Designing a small binder for the strands of a bacterial CARDB domain

A protein surface built from beta strands poses two chemical problems at once. Its exposed backbone groups need hydrogen bond partners at the right spacing and angle, while its side chains offer a patchwork of grease and charge. The site here, on a bacterial CARDB domain-containing protein, sets valines close beside glutamates and an arginine, and a binder has to accommodate them all.

The target sequence is: MASGILGQSAPSASSNTTVYTVPSSILAVVNVMVINRSGSNPVNVRIALSGSSSPSTTEWIEYDVTVPPKGVVERTGMALQAGKRVVVYMSTGDTSVTVTGLEQSA

The starting binder, 71 residues long, is: SDIFAELSPEEREEARAQFQENLARRPVFKDGNYTVISHSIRDEGNYYIVTVTVIAKDGRHYILSFDVLKR

In silico complex, binder last:
């Protein structure tokens, strides 16, 4: 079991990236934070909660949220069962993603 | 101003509490050093997704989003 930073990534543009997968027999409550490191370019951000690295349409909980240069988007307080993943997609390559939270036995 | 006015009284208190927790996570918002520039409430059936966008004195936009259970 873990608490704190559960996953981090600097995703490539225009591809799905799995940042965190909930381990077996675990319920996780997570926060997802995305920062845009660019000083000039906005980014479109997608966040999915999915059992797959290729989320279906319904699994995206944020879809092309525009984050301005140096901006932040954060989604908090999401409960995820074992096997579920935080999957992100970014329109640019200038973002950092951090998943924090608490894992507990389920 | 009450950006959560369309929510029920219990939901409003939860939204305010969660918004304040989100603000407390970062020192840049200390002493009210931010301005709310937009908000939205999206109905997801069993819960709302509440999003509040603020700009801090450092000029950064923070898009803060959290779930509020329906009551």
């Amino acid at each position: 079991m873990a608490s704190g930073i559960l996953g981090q990534s600097a995703p490539s543009a225009s591809s799905n990236t799995t940042v965190y997968t909930v381990p077996s027999s675990i319920l996780a409550v997570v926060n997802v934070m995305v920062i845009n490191r660019s000083g000039s370019n906005p980014v479109n951000v997608r966040i999915a909660l999915s059992g797959s690295s290729s989320p279906s349409t319904t699994e995206w909980i944020e879809y092309d949220v525009t984050v301005p240069p140096k901006g932040v988007v954060e989604r908090t307080g999401m409960a995820l069962q074992a096997g579920k993943r935080v999957v992100v997609y970014m329109s640019t390559g200038d973002t950092s993603v951090t998943v924090t939270g608490l894992e507990q036995s389920a | 101003s009450d950006i959560f006015a369309e929510l029920s009284p219990e939901e409003r208190e939860e939204a305010r509490a969660q918004f304040q927790e989100n603000l407390a996570r970062r020192p840049v918002f200390k002493d009210g050093n931010y301005t709310v520039i937009s908000h939205s409430i999206r109905d997801e059936g069993n819960y709302y997704i509440v999003t509040v966008t603020v700009i801090a004195k450092d000029g950064r936009h923070y898009i803060l989003s959290f779930d509020v259970l329906k009551r």

All structures and binding outcomes described here are computed, not measured.

In the starting model, the binder's third strand runs alongside the target, with H61, I63 and S65 making backbone hydrogen bonds to the target's V72, E74 and T76. Salt bridges flank this pairing, from binder R25 and R26 to target E74 and from binder D67 to target R75. Each trial makes one or two substitutions in the baseline, meaning the best design so far.

Trial 1. Changing H to Y at position 61 places the binder far below the baseline in predicted binding. In the third strand, H61 rests against target P68 and pairs its backbone with target V72. The variant has no reliable modelled placement on the target. Tyrosine keeps an aromatic ring but is longer, so it may fit poorly beside P68 and disturb the pairing.

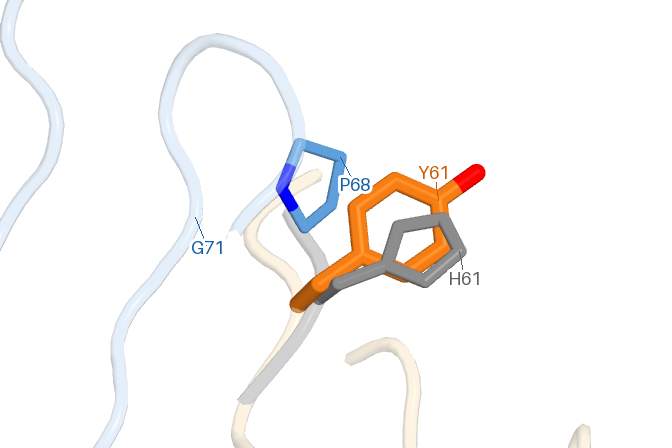
H to Y at binder position 61 near target P68 and G71, with the old side chain in gray, the new one in orange and target residues in blue. The close-ups each come from a single predicted structure, whose polar contacts are dashed; a bond that most other predictions lack is treated as absent in the text.

Trial 2. Next is I to P at position 3, and predicted binding is essentially unchanged. Neither residue makes a lasting target contact from this loop near the N terminus. Elsewhere, binder R42 gains a salt bridge to target E62 but also approaches the like-charged target R75, and binder R25 loses its bridge to target E74. These shifts bring no net benefit, and the starting design remains the baseline.

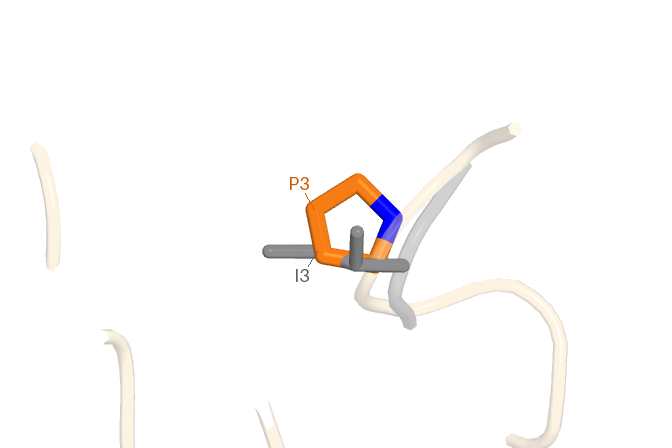
I to P at binder position 3, with no target residue close enough to draw.

Trial 3. If we introduce R to A at position 25 together with S to A at position 65, the prediction is much looser binding. R25, in the binder's helix, supplies a salt bridge to target E74. S65 pairs its backbone with target E74 and T76 and lies against R75. The alanines remove a positive charge and a hydroxyl, and the complex can no longer be modelled with confidence. We cannot tell how much each substitution costs.

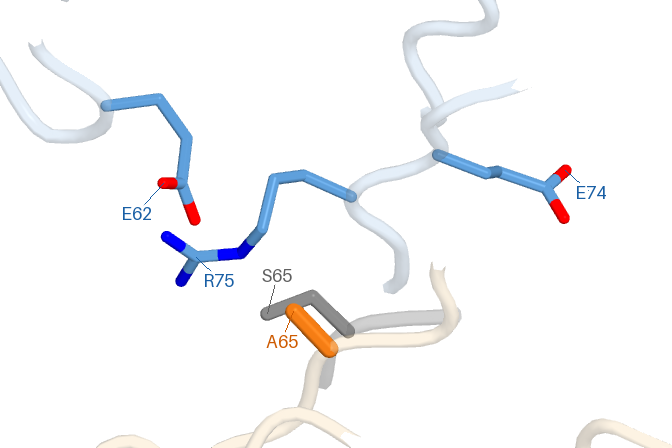
S to A at binder position 65, with target E62, E74 and R75.

Trial 4. With S to N at position 65 alone, the predicted affinity falls steeply. The serine's well-defined place along the target strand gives way to an uncertain binding arrangement. Asparagine is also polar and can form hydrogen bonds, so polarity is evidently not enough. Its larger amide may be hard to fit where the two backbones meet.

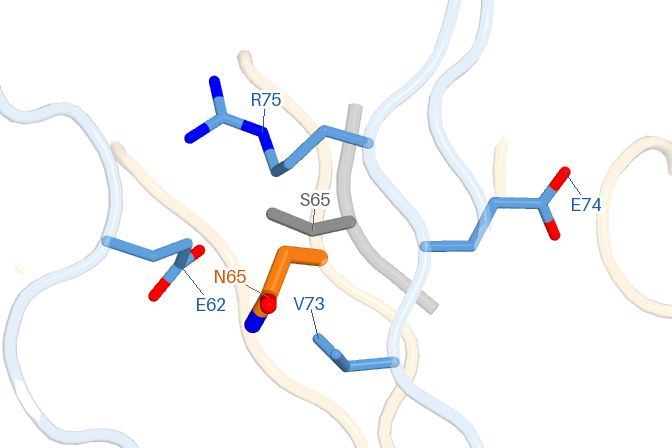
S to N at binder position 65, with target E62, V73, E74 and R75.

Trial 5. For E to R at position 44, the verdict is improved predicted binding. The glutamate in this binder loop has no steady partner, whereas the arginine brushes target T58, W60 and I61. Nearby, binder R42 trades a hydrogen bond to the backbone of target I61 for a salt bridge with target E62. That bridge also appears in trial 2 without a gain, so it is unlikely to be the whole explanation. Replacing a negative charge with a positive one may simply suit this acidic neighborhood. R44 joins the baseline.

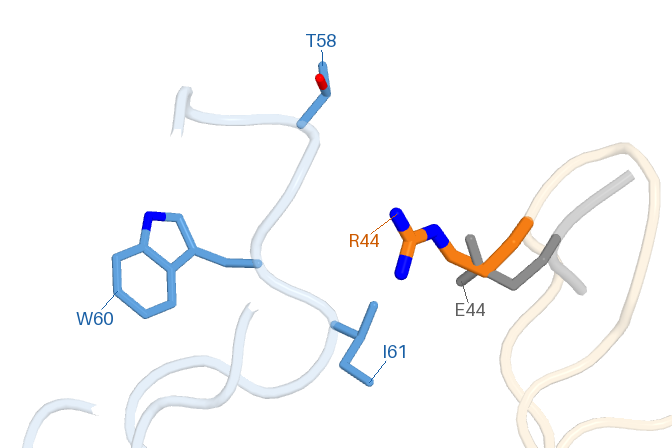
E to R at binder position 44, with target T58, W60 and I61.

Trial 6. Putting Y in place of S at position 65 ranks far below the new baseline in predicted binding. In that baseline, S65 adds a hydrogen bond to target E62 to its backbone pairing and its contact with R75. No dependable complex emerges with tyrosine. It retains a hydroxyl, but at the far end of a large ring that probably has no room here.

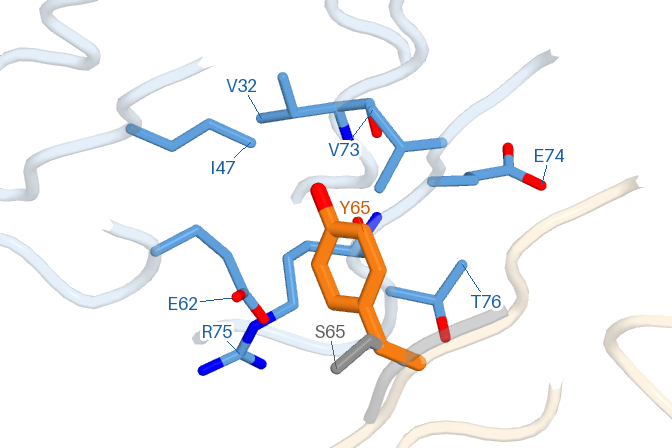
S to Y at binder position 65, laid onto the earlier design's pose, with surrounding target residues including E62, E74, R75 and T76.

Trial 7. Now come R to T at position 60 and F to D at position 66, and predicted binding deteriorates sharply. Both sit in the third strand. R60 hydrogen bonds to the backbone of target K70, while the shorter threonine only grazes K70 and V72. F66 makes glancing contact with target R75 and T76, and the aspartate gains a hydrogen bond to T76. That new bond does not save the design. The lost reach of arginine, the swap of a hydrophobic ring for a charge, or both could be responsible.

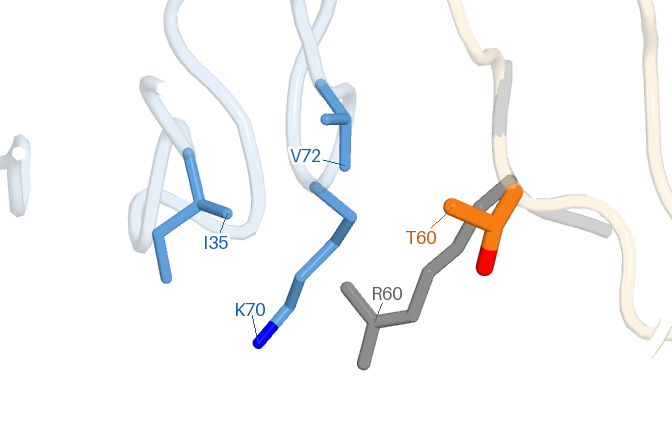
R to T at binder position 60, with target I35, K70 and V72.

Trial 8. If we swap R to F at position 26, we see roughly steady predicted binding. This loop residue gives up its salt bridge to target E74 and instead lays a ring against target M33, V72 and E74. Binder R25 also settles against E74 and gains a hydrogen bond to target T100. The new contacts appear to compensate for the lost charge pair, but the baseline keeps R26.

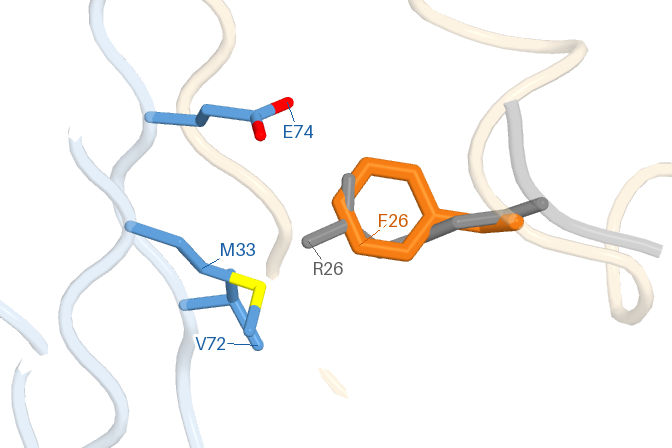
R to F at binder position 26, with target M33, V72 and E74.

Trial 9. With S to T at position 65, the computed affinity drops a long way. Threonine keeps the hydroxyl, adds only a methyl group and is usually comfortable in strands. Yet the model cannot settle on a complex, where serine sits neatly among target E62, E74, R75 and T76. The likely lesson is that even one branch close to the backbone is too much here.

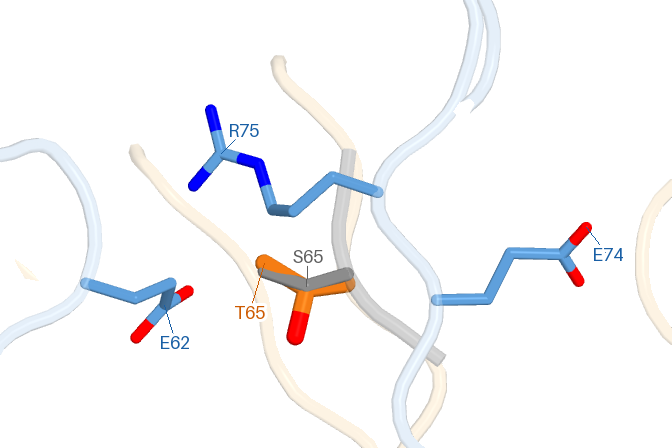
S to T at binder position 65, with target E62, E74 and R75.

Trial 10. The result for R to H at position 26 with K to R at position 57 is better predicted binding. H26 replaces the arginine's salt bridge to target E74 with a hydrogen bond to the same residue. Position 57, in another loop, has no steady target contact before or after. Binder S65 loses its hydrogen bond to target E62, which suggests that bond is dispensable. A compact polar ring may suit the spot beside E74, though the gain cannot be assigned to either substitution alone. Both enter the baseline.

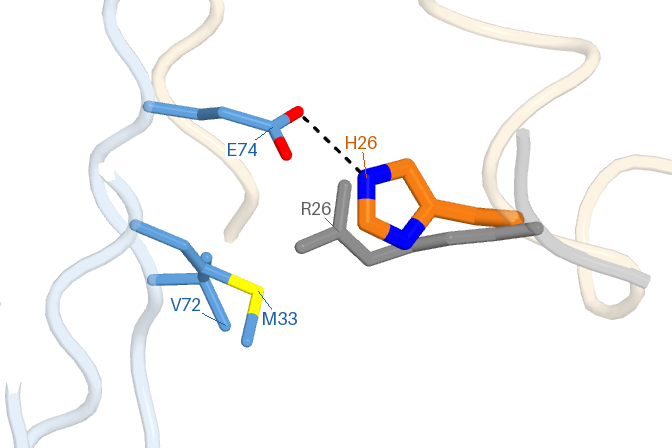
R to H at binder position 26, with target M33, V72 and E74.

Trial 11. Changing F to Q at position 66 puts predicted binding far beneath the baseline. F66 only skims target R75 and T76, yet with glutamine the binder has no trustworthy docked position. Such light contacts do not explain the loss. Because side chains alternate sides along a strand, F66 may mainly support the binder's own core, a job that polar glutamine would do poorly.

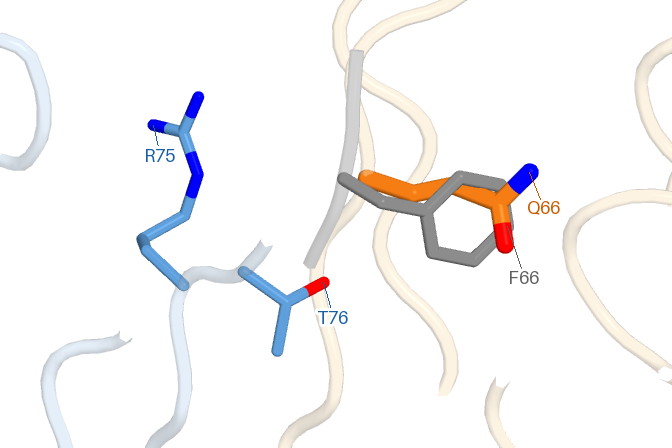
F to Q at binder position 66, with target R75 and T76.

Trial 12. Here we have H to D at position 61 and F to L at position 66, and predicted binding worsens greatly. Aspartate puts a charge where histidine meets the nonpolar ring of target P68, while leucine keeps position 66 hydrophobic but makes it smaller. The modelled arrangement becomes unreliable. Both positions have already proved sensitive on their own, so either could account for this.

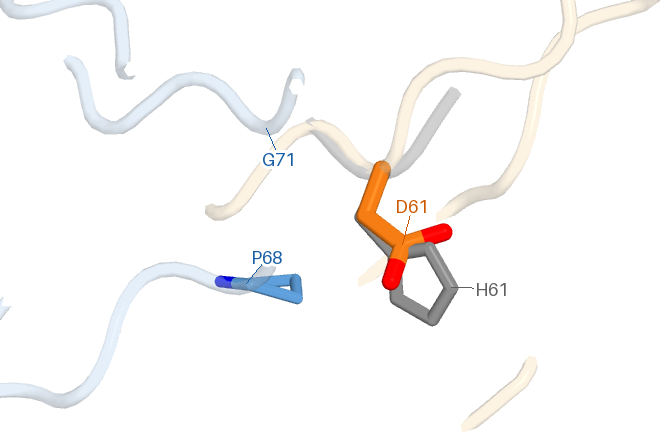
H to D at binder position 61, with target P68 and G71.

Trial 13. If we make the substitution I to E at position 37, predicted binding holds about steady. This position in the binder's first strand has no lasting target contact with either side chain. Even a large chemical change seems to matter little this far from the interface, and the baseline retains isoleucine.

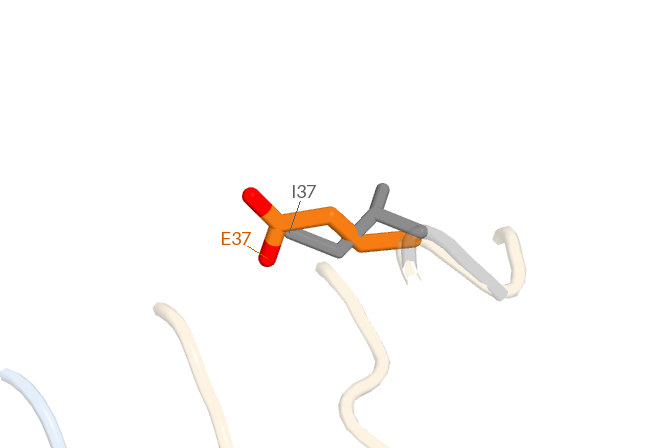
I to E at binder position 37, with no target residue near enough to show.

Trial 14. With N to R at position 22 and R to W at position 42, the expected affinity falls. From the helix, N22 touches and hydrogen bonds to target T76, and arginine bonds to both that residue's side chain and its backbone. Tryptophan at 42 forfeits the salt bridge to target E62 and only brushes W60 and I61. Binder R44 gains hydrogen bonds to the backbone of target T58 and W60, and R25 leans onto target E74. However, close contacts from binder R25, I49 and R60 to target N31, R75 and K70, respectively, disappear. The extra hydrogen bonds apparently fail to repay these losses, though the two substitutions cannot be separated.

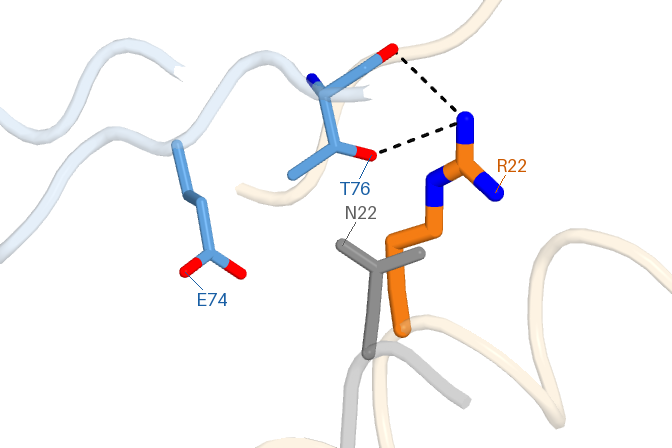
N to R at binder position 22, with target E74 and T76.

Trial 15. The outcome of S to P at position 65 is much poorer predicted binding. Serine uses its backbone to pair with target E74 and T76, whereas the proline variant cannot be placed with any certainty. Proline lacks a backbone NH to donate, and its ring adds bulk and distorts strands, so it probably breaks the pairing directly.

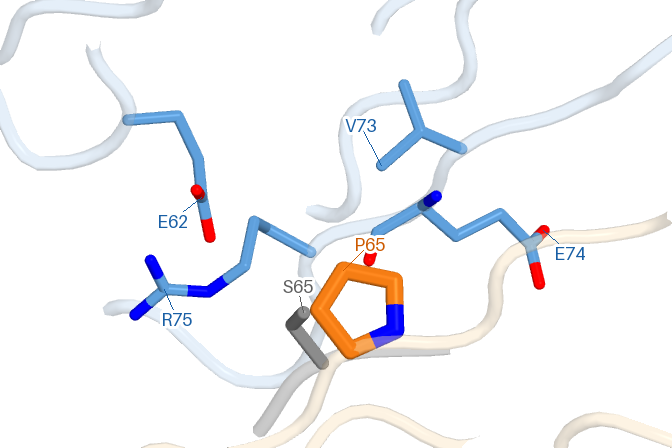
S to P at binder position 65, with target E62, V73, E74 and R75.

Trial 16. Combining N to L at position 22 with L to N at position 64 leaves predicted binding far below the baseline. Leucine at 22 cannot make the hydrogen bond to target T76 and merely grazes E74. Position 64, in the third strand, touches target E74 only lightly with either residue. Binder S65 regains its bond to target E62, while R25 loses contact with target N31. The missing T76 bond may matter, as may a polar residue at 64 weakening the binder's own packing.

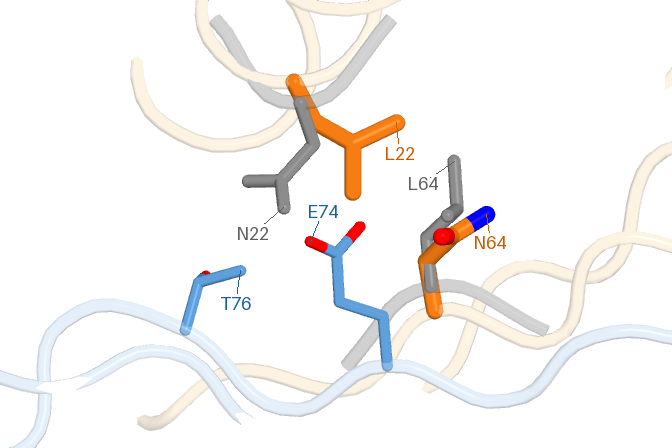
N to L at binder position 22 and L to N at position 64, with target E74 and T76.

Trial 17. For R to F at position 25, predicted binding declines severely. R25 lies against target N31 and forms a salt bridge with E74, but phenylalanine finds no steady partner. Binder N22 also loses its packing against target T76, and new contacts from binder L64 to target E74 and binder S65 to target E62 do not compensate. Unlike neighboring position 26, this spot seems to need a long, polar side chain.

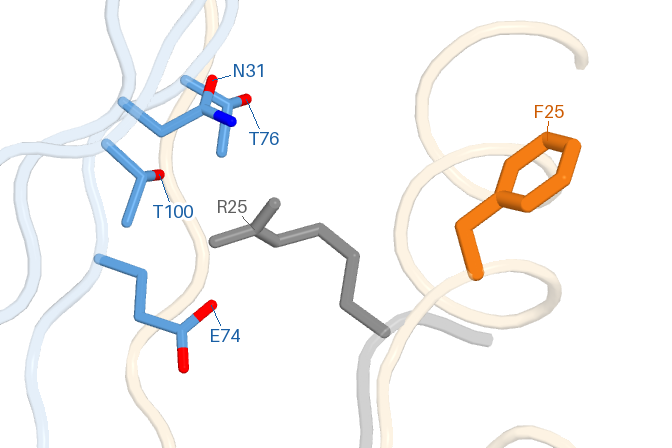
R to F at binder position 25, with target N31, E74, T76 and T100.

Trial 18. If we introduce Y to N at position 62, the model predicts far weaker binding. Y62 covers target V72 from the middle of the paired strand, and without it no convincing complex is found. A small amide probably cannot replace the broad ring against that valine.

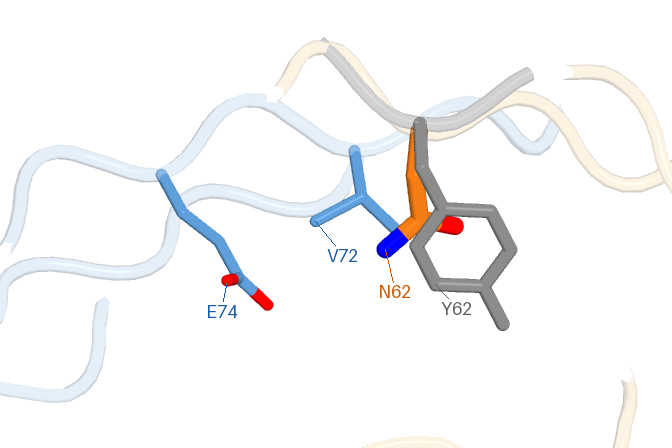
Y to N at binder position 62, with target V72 and E74.

The best design overall comes from trial 10. It carries E to R at position 44, R to H at position 26 and K to R at position 57. Its predicted binding is far better than that of the starting design, and its interface is modelled with confidence.

The final sequence is: SDIFAELSPEEREEARAQFQENLARHPVFKDGNYTVISHSIRDRGNYYIVTVTVIARDGRHYILSFDVLKR

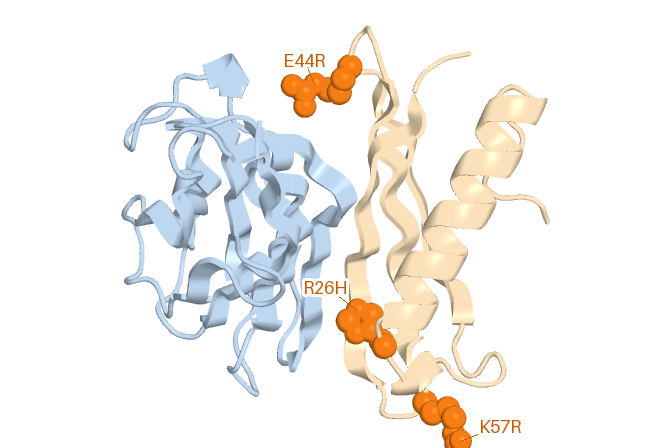
The whole final complex, with the target in pale blue, the binder in pale orange and the side chains that differ from the start as orange spheres.

What this target wants, as far as the predictions go, is an undisturbed strand pairing between binder positions 61, 63 and 65 and target V72, E74 and T76. They favor histidine at 61 against target P68, an aromatic ring at 62 over target V72, and phenylalanine at 66, perhaps to support the binder itself. Position 65 appears to need a very small side chain, with serine preferred to every replacement tested alone. Binder I63 against target V67 and V73, and binder I49 and D67 at target R75, are part of the final interface but were never varied.

Around that strand, the predictions favor arginine at 25 reaching target E74 and arginine over glutamate at 44. Position 26 is more flexible, accepting arginine, phenylalanine or, in the best design, histidine. Keeping binder N22, R42 and R60 for target T76, E62 and K70 looks prudent, although each was only changed alongside another residue. The things to avoid are bulk, branching or proline at 65, tyrosine at 61, phenylalanine at 25, and polar amides in place of the rings at 62 and 66.